Biochemist: The minibinder covers a patch of helix, strand and loop on a YjcQ family protein from Faecalibaculum rodentium.

The target is: MSKTDLHVIVYKLLRYVYEFNRHGILPDLMNAHDLVPVPERYFNQAVRELSYGGFVRWTFLPCMEITLKGDEFLTENRQMQKARDFLGIEFEARLSGLFIQ

The starting binder is: QEPPSEEEIEEFGERQAREVYRQQRAAGVGGLSEDELREKLAQQLRVFFSDPEAADAAARAIVAQA

Backbone model:
């Protein structure tokens, strides 16, 4: 697994939406570029996969929410579990840090 | 199942953008101009379209049809 693996990018973006939603916030995915610093084509491909797959949806422009299908995919899918293990506690700390103010 | 074609992805993207725009219009467009909404739609459509100018044209069509 690498930083540009599609499953890793999908995992990061899905976690981003999930965590913001859990804090009562509907995020704009364009704000996730700092957390997911990959070329635009990889970023857009991952967003496309998440949206087309029904894991996320836009609600009010440009804000997004996770679906029930996305929540289940995040927790139960083997590739999502592998991506979590690959990223480790450094990613968890970085993600938590977005909500410390 | 076969991966969706570029055309299927673009049609999906357009359908989703139309629905989001319709919902936003129904809820009120507080603080955003039509040009700002069109630009946000274009940004969303560029996720699905390989040609950014085609995404821009689709955004204009959605706004014009509403």
């Amino acid at each position: 697994m690498s930083k540009t693996d599609l499953h890793v990018i999908v995992y990061k973006l899905l976690r981003y939406v999930y965590e913001f939603n859990r804090h009562g916030i509907l995020p704009d995915l364009m704000n996730a570029h700092d957390l997911v610093p990959v070329p635009e084509r990889y970023f857009n491909q991952a967003v496309r996969e998440l949206s087309y797959g029904g894991f996320v949806r836009w609600t009010f422009l440009p804000c997004m929410e996770i679906t029930l299908k996305g929540d289940e995919f995040l927790t139960e899918n083997r590739q999502m579990q592998k991506a979590r293990d690959f990223l480790g506690i450094e990613f968890e700390a970085r993600l938590s840090g977005l909500f410390i103010q | 199942q076969e991966p969706p074609s570029e055309e299927e992805i673009e049609e999906f993207g357009e359908r989703q953008a139309r629905e989001v725009y319709r919902q936003q219009r129904a809820a009120g467009v507080g603080g955003l101009s039509e040009d700002e909404l069109r630009e946000k739609l274009a940004q969303q459509l560029r996720v699905f379209f390989s040609d950014p100018e085609a995404a821009d044209a689709a955004a204009r069509a959605i706004v014009a049809q509403a």

What does that surface offer?

Structural biologist: A target helix presents R48, S51 and Y52, beside a hydrophobic stretch with W58, F60, L61 and P62. All structures and binding outcomes here are computed, not measured.

Biochemist: Binder I9, in helix 1, rests against target R48. What is the expected effect of I9Y?

Structural biologist: It is expected to enhance binding, and becomes the working design. Tyrosine keeps that contact, reaches target Y52 and hydrogen-bonds to E49, so its reach and hydroxyl probably help. Binder E6 also gains a salt bridge to target R48.

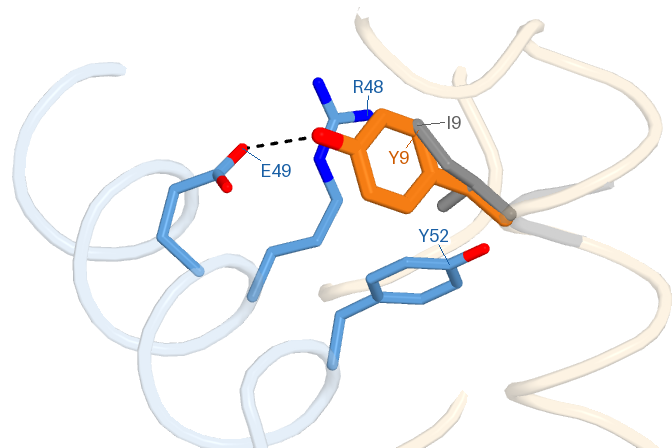
I9Y beside target R48, E49 and Y52, with the old side chain gray, the new orange and target residues blue. The close-ups each come from a single predicted structure, whose polar contacts are dashed; only those that persist from model to model count as bonds in the text.

Biochemist: Binder V47, in helix 2, meets target V47 and R48. Would binding be better or worse after V47N?

Structural biologist: Far worse, by prediction. Asparagine touches target L29 and V47 but leaves R48. An amide probably suits this greasy spot poorly.

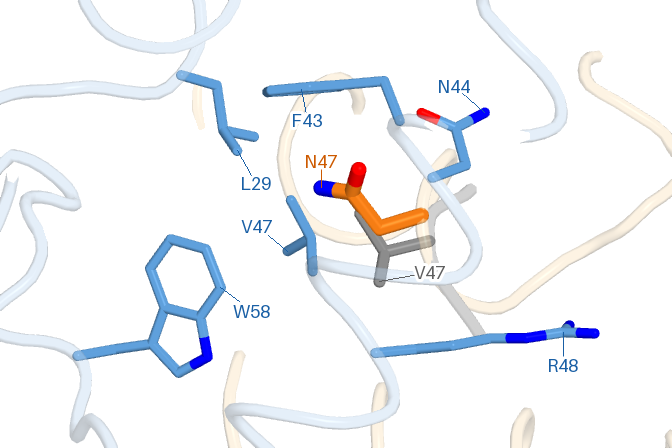
V47N among target L29, V47, R48 and W58.

Biochemist: Binder F12 lies against target S51 and Y52, while loop residue G28 has no lasting contact. Is F12W+G28V a poorer binder than the working design?

Structural biologist: Yes, it is predicted to be poorer. Tryptophan keeps the same partners and valine finds none, so the contacts don't explain it.

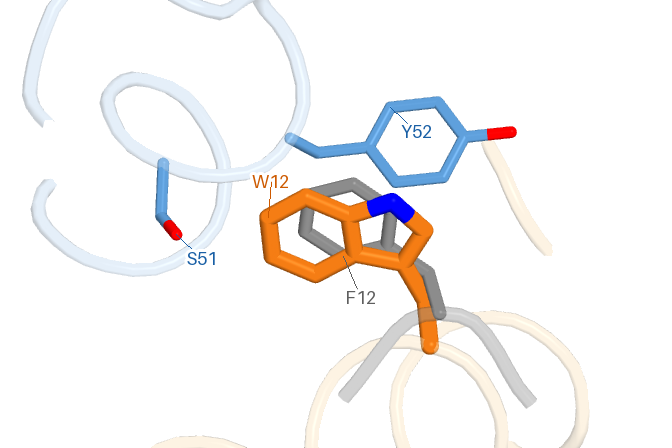
F12W beside target S51 and Y52.

Biochemist: In helix 1, V20 touches target W58 and L61, and Q24 touches F60 and L61, hydrogen-bonding to the latter's backbone. What should V20H+Q24F do?

Structural biologist: It is expected to diminish binding. Histidine keeps target W58 and phenylalanine keeps F60, but both lose L61, backbone bond included, which may be the cost.

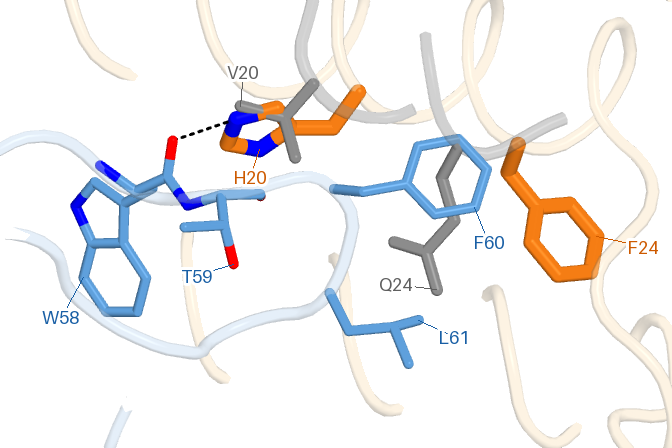
V20H+Q24F near target W58, F60 and L61.

Biochemist: Binder Q44, in helix 2, shares target W58 with V20. Better or worse after V20L+Q44F?

Structural biologist: Better, as modelled, and both are carried forward. Both touch target W58 and P62, and leucine adds T59. More hydrophobic coverage seems to outweigh the hydrogen bonds lost by binder Y9 and Q24, though neither mutation can be credited alone.

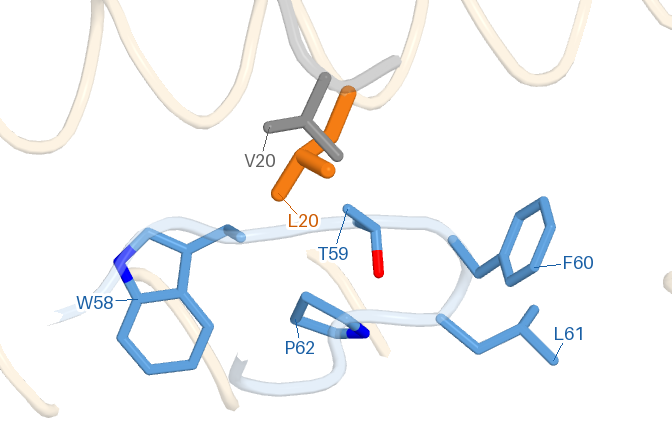
V20L beside target W58, T59 and P62.

Biochemist: Binder E6 pairs with target R48, F12 covers S51 and Y52, and Q24 and K40 graze the target's L61 loop. Is E6Q+F12V+Q24A+K40R a poorer binder?

Structural biologist: Yes, far poorer in the prediction. Arginine gains a salt bridge to target D28 and a hydrogen bond to the L61 backbone, but binder positions 6 and 12 disengage. Losing hold of the target helix probably dominates.

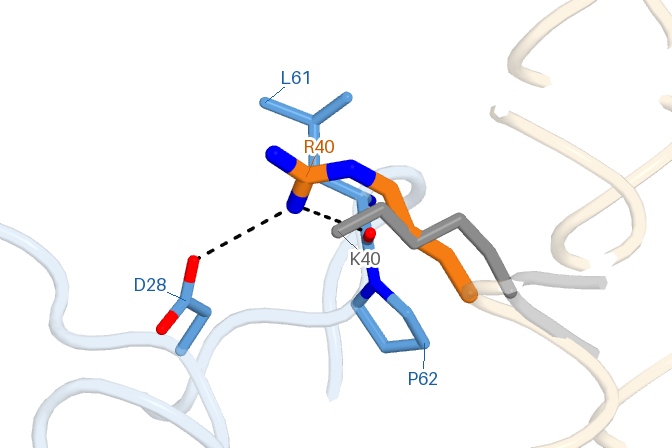
K40R near target D28, L61 and P62.

Biochemist: Binder Y9 sits on target R48 and Y52, and loop residue L32 on L61. What is expected of Y9L+L32W?

Structural biologist: Weaker predicted binding. Both keep their partners, but target R48 loses its salt bridge with binder E6 and its packing with binder V47, which may explain the decline.

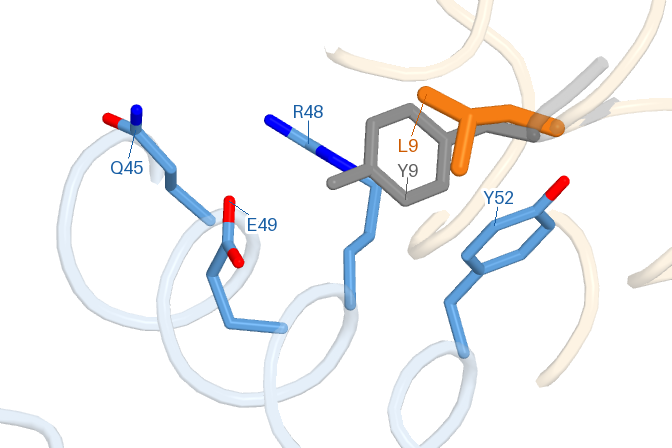
Y9L beside target R48 and Y52.

Biochemist: Binder R46 makes a backbone hydrogen bond with target N44, F44 covers W58 and P62, and E6 and Y9 hold R48. Better or worse after E6D+Y9F+F44K+R46T?

Structural biologist: Far worse by prediction, with no reliable placement of the binder. Lysine on a hydrophobic patch is one suspect, but there are no dependable contacts to judge by.

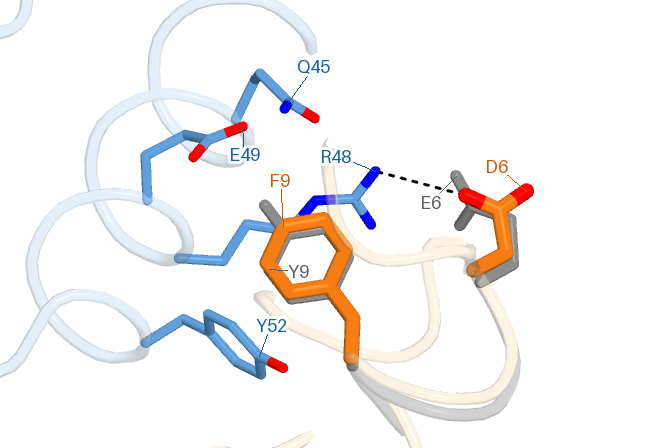
E6D+Y9F with target R48, E49 and Y52.

Biochemist: Binder Q16 and Q43 just brush target W58 and L29, respectively. Is E6Q+Q16M+L32N+Q43F, which also replaces partners of target R48 and L61, a poorer binder?

Structural biologist: Yes, it is computed to be much poorer. Phenylalanine settles against target L29 and M30, but the salt bridge goes and binder positions 16 and 32 lose contact, apparently outweighing that gain.

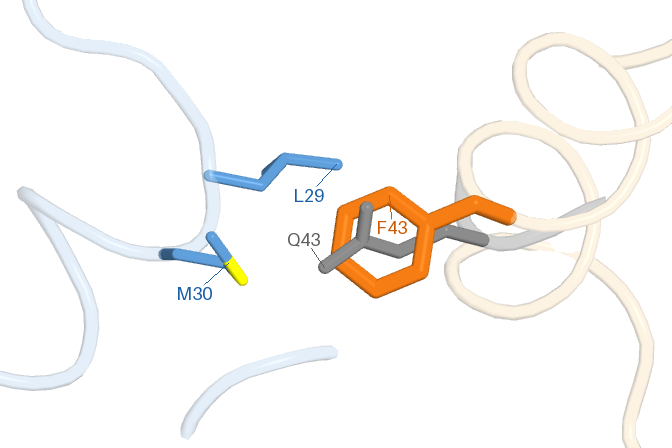
Q43F beside target L29 and M30.

Biochemist: Binder F48 lies against target R48 and S51, a turn from F44 on W58 and P62. What should F44N+F48Y do?

Structural biologist: It is expected to diminish binding. Tyrosine hydrogen-bonds to target S51 and W58, while asparagine trades W58 and P62 for L61. The new polar bonds may not repay the lost aromatic packing.

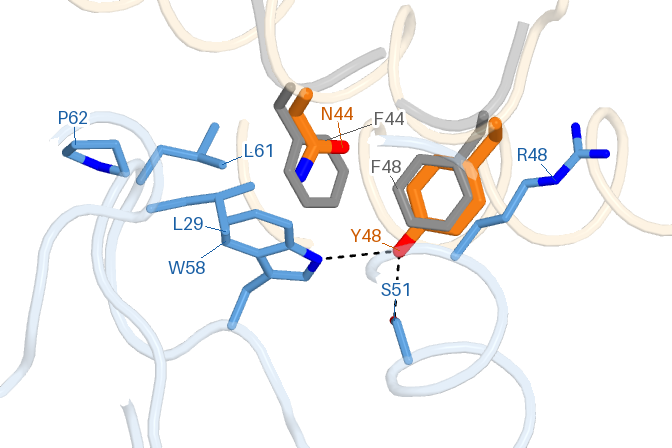
F44N+F48Y among target S51, W58, L61 and P62.

Biochemist: Binder P4, in the opening loop, joins Y9 and F12 on target Y52, and binder V47 meets target L29, N44, V47 and R48. Better or worse after P4M+Y9R+F12V+V47Y?

Structural biologist: Much worse, as modelled. Methionine keeps target Y52 and tyrosine reaches W58, but valine hardly meets Y52, and arginine brings positive charge beside R48. Repulsion and thinner packing are plausible causes.

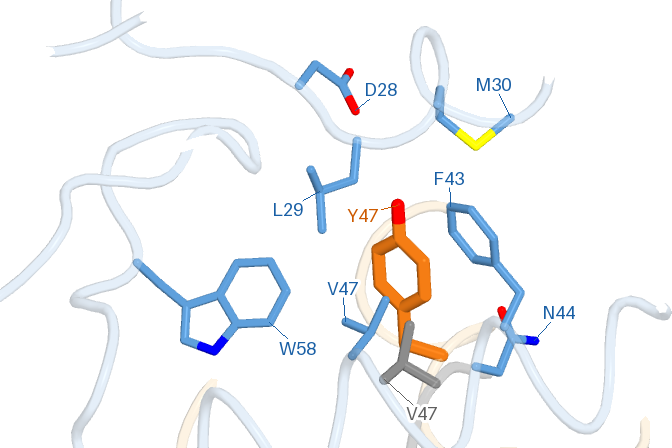
V47Y among target N44, V47 and W58.

Biochemist: Y9I+F12L+F44L+R46S changes two partners of target Y52, one of W58 and one of N44. Is this mutant a poorer binder?

Structural biologist: Yes, predicted to be far poorer. The leucines keep their partners, but isoleucine misses target Y52, serine only skims N44, and binder E6 loses its salt bridge. Smaller side chains probably cover this surface less fully.

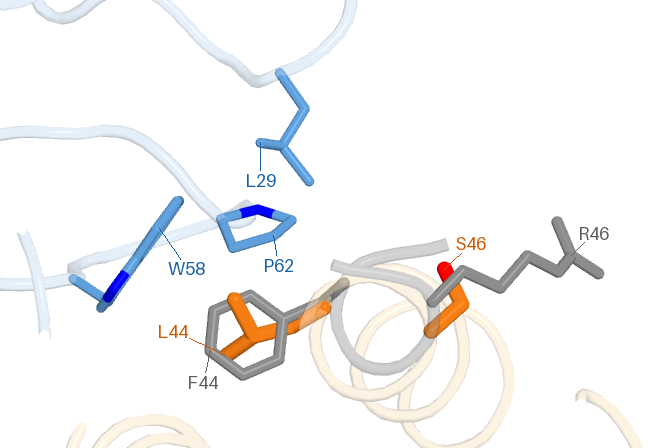
F44L+R46S with target L29, W58 and P62.

Biochemist: Binder L20 and F44 share target W58 and P62, while K40 and Q43 lightly touch the L61 loop and L29. What is expected of L20P+K40R+Q43E+F44M?

Structural biologist: Greatly diminished predicted binding, and no trustworthy bound arrangement. Proline may disrupt helix 1, though its effect is not isolated.

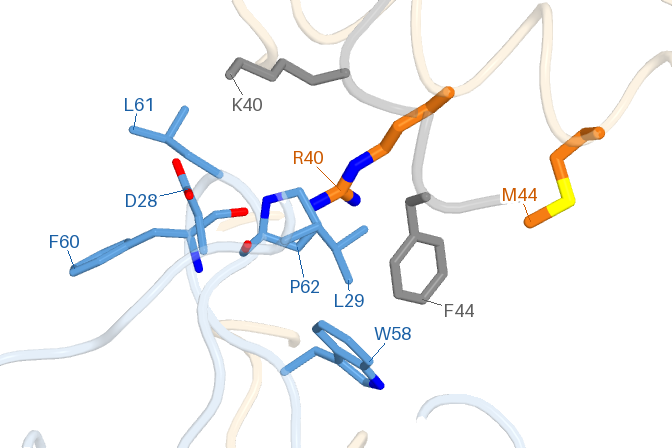
K40R+F44M, laid onto the working design's pose, near target D28, W58 and P62.

Biochemist: Binder V29, in a loop, and A55, in helix 3, make no stable contact, and K40 and Q43 still have those light ones. Better or worse after V29F+K40R+Q43R+A55Q?

Structural biologist: Better, by prediction, and all four enter the working design. Binder R40 pairs with target D28 and hydrogen-bonds to the L61 backbone. Binder R43 lies along target L29 and E40 and hydrogen-bonds to N44, while binder R46 gains a salt bridge to E40. Positions 29 and 55 remain unengaged, so arginines matching an acidic edge are the likeliest explanation, though not tested alone.

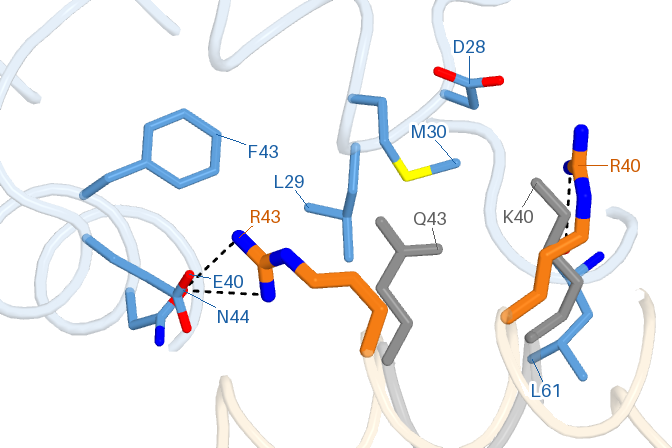
K40R+Q43R among target D28, E40, N44 and L61.

Biochemist: Binder Q16 grazes target W58, and L41, in helix 2, rests on L61. Is Q16I+L41F a poorer binder?

Structural biologist: Yes, far poorer as modelled. Isoleucine meets target W58, but the binder shifts, phenylalanine finds no partner, and L61 loses contacts with binder L20, R40 and F44. The ring may not fit where leucine does.

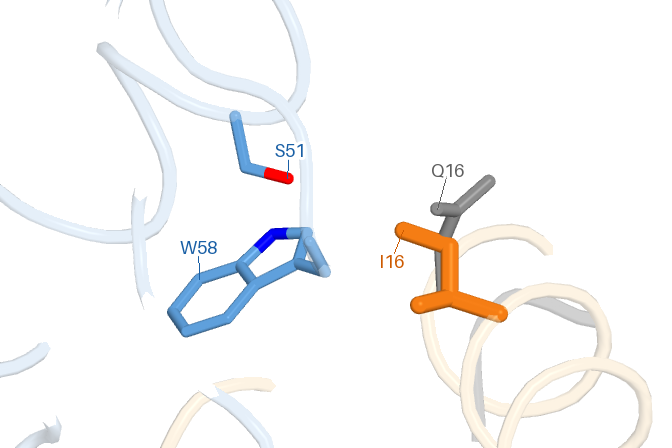
Q16I beside target S51 and W58.

Biochemist: In helix 1, R22 has no regular partner, and Q24 skims target F60 and L61. What should R22E+Q24V do?

Structural biologist: It is expected to diminish binding. Valine meets target F60 and glutamate contacts nothing. Binder L20, L37 and L41 all leave target L61, suggesting looser packing there, although L32 moves in.

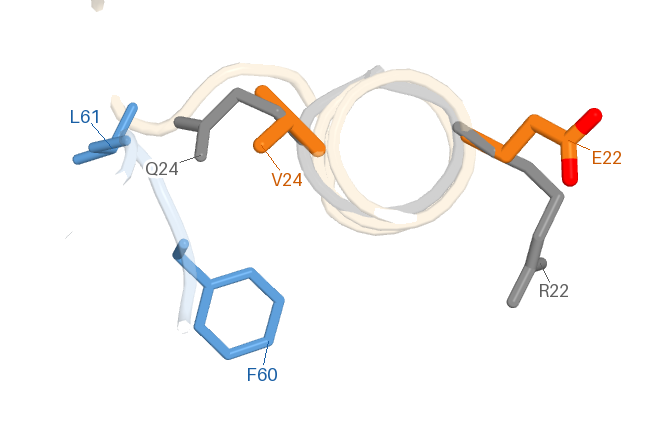
R22E+Q24V with target F60 and L61.

Biochemist: Which design is best overall?

Structural biologist: The one carrying I9Y+V20L+V29F+K40R+Q43R+Q44F+A55Q. It is predicted to bind far better than the start, with a confidently modelled interface.

Its sequence is: QEPPSEEEYEEFGERQARELYRQQRAAGFGGLSEDELRERLARFLRVFFSDPEAQDAAARAIVAQA

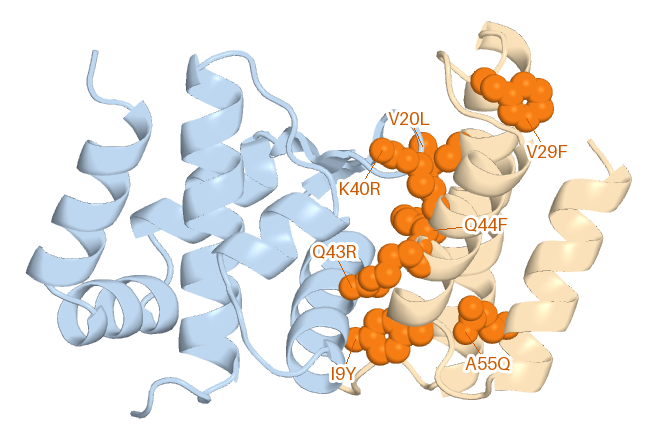
The final complex, with the target pale blue, the binder pale orange and side chains changed from the start as orange spheres.

Biochemist: So what does this target want from a binder?

Structural biologist: Against target R48, S51 and Y52, the predictions favor aromatics at binder positions 9, 12 and 48, glutamate at 6 and a compact valine at 47. Over target W58, L61 and P62, they favor leucines at 20, 37 and 41 and phenylalanine at 44. Toward target D28, E40 and N44, they favor arginines at 40, 43 and 46.

They disfavor asparagine at 47. Less certainly, since these mutations come in groups, they disfavor positive charge at 9, a small residue at 12, proline at 20, a ring at 41 and polar replacements for F44. New contacts seem to pay best when the hold on target R48, Y52 and W58 survives.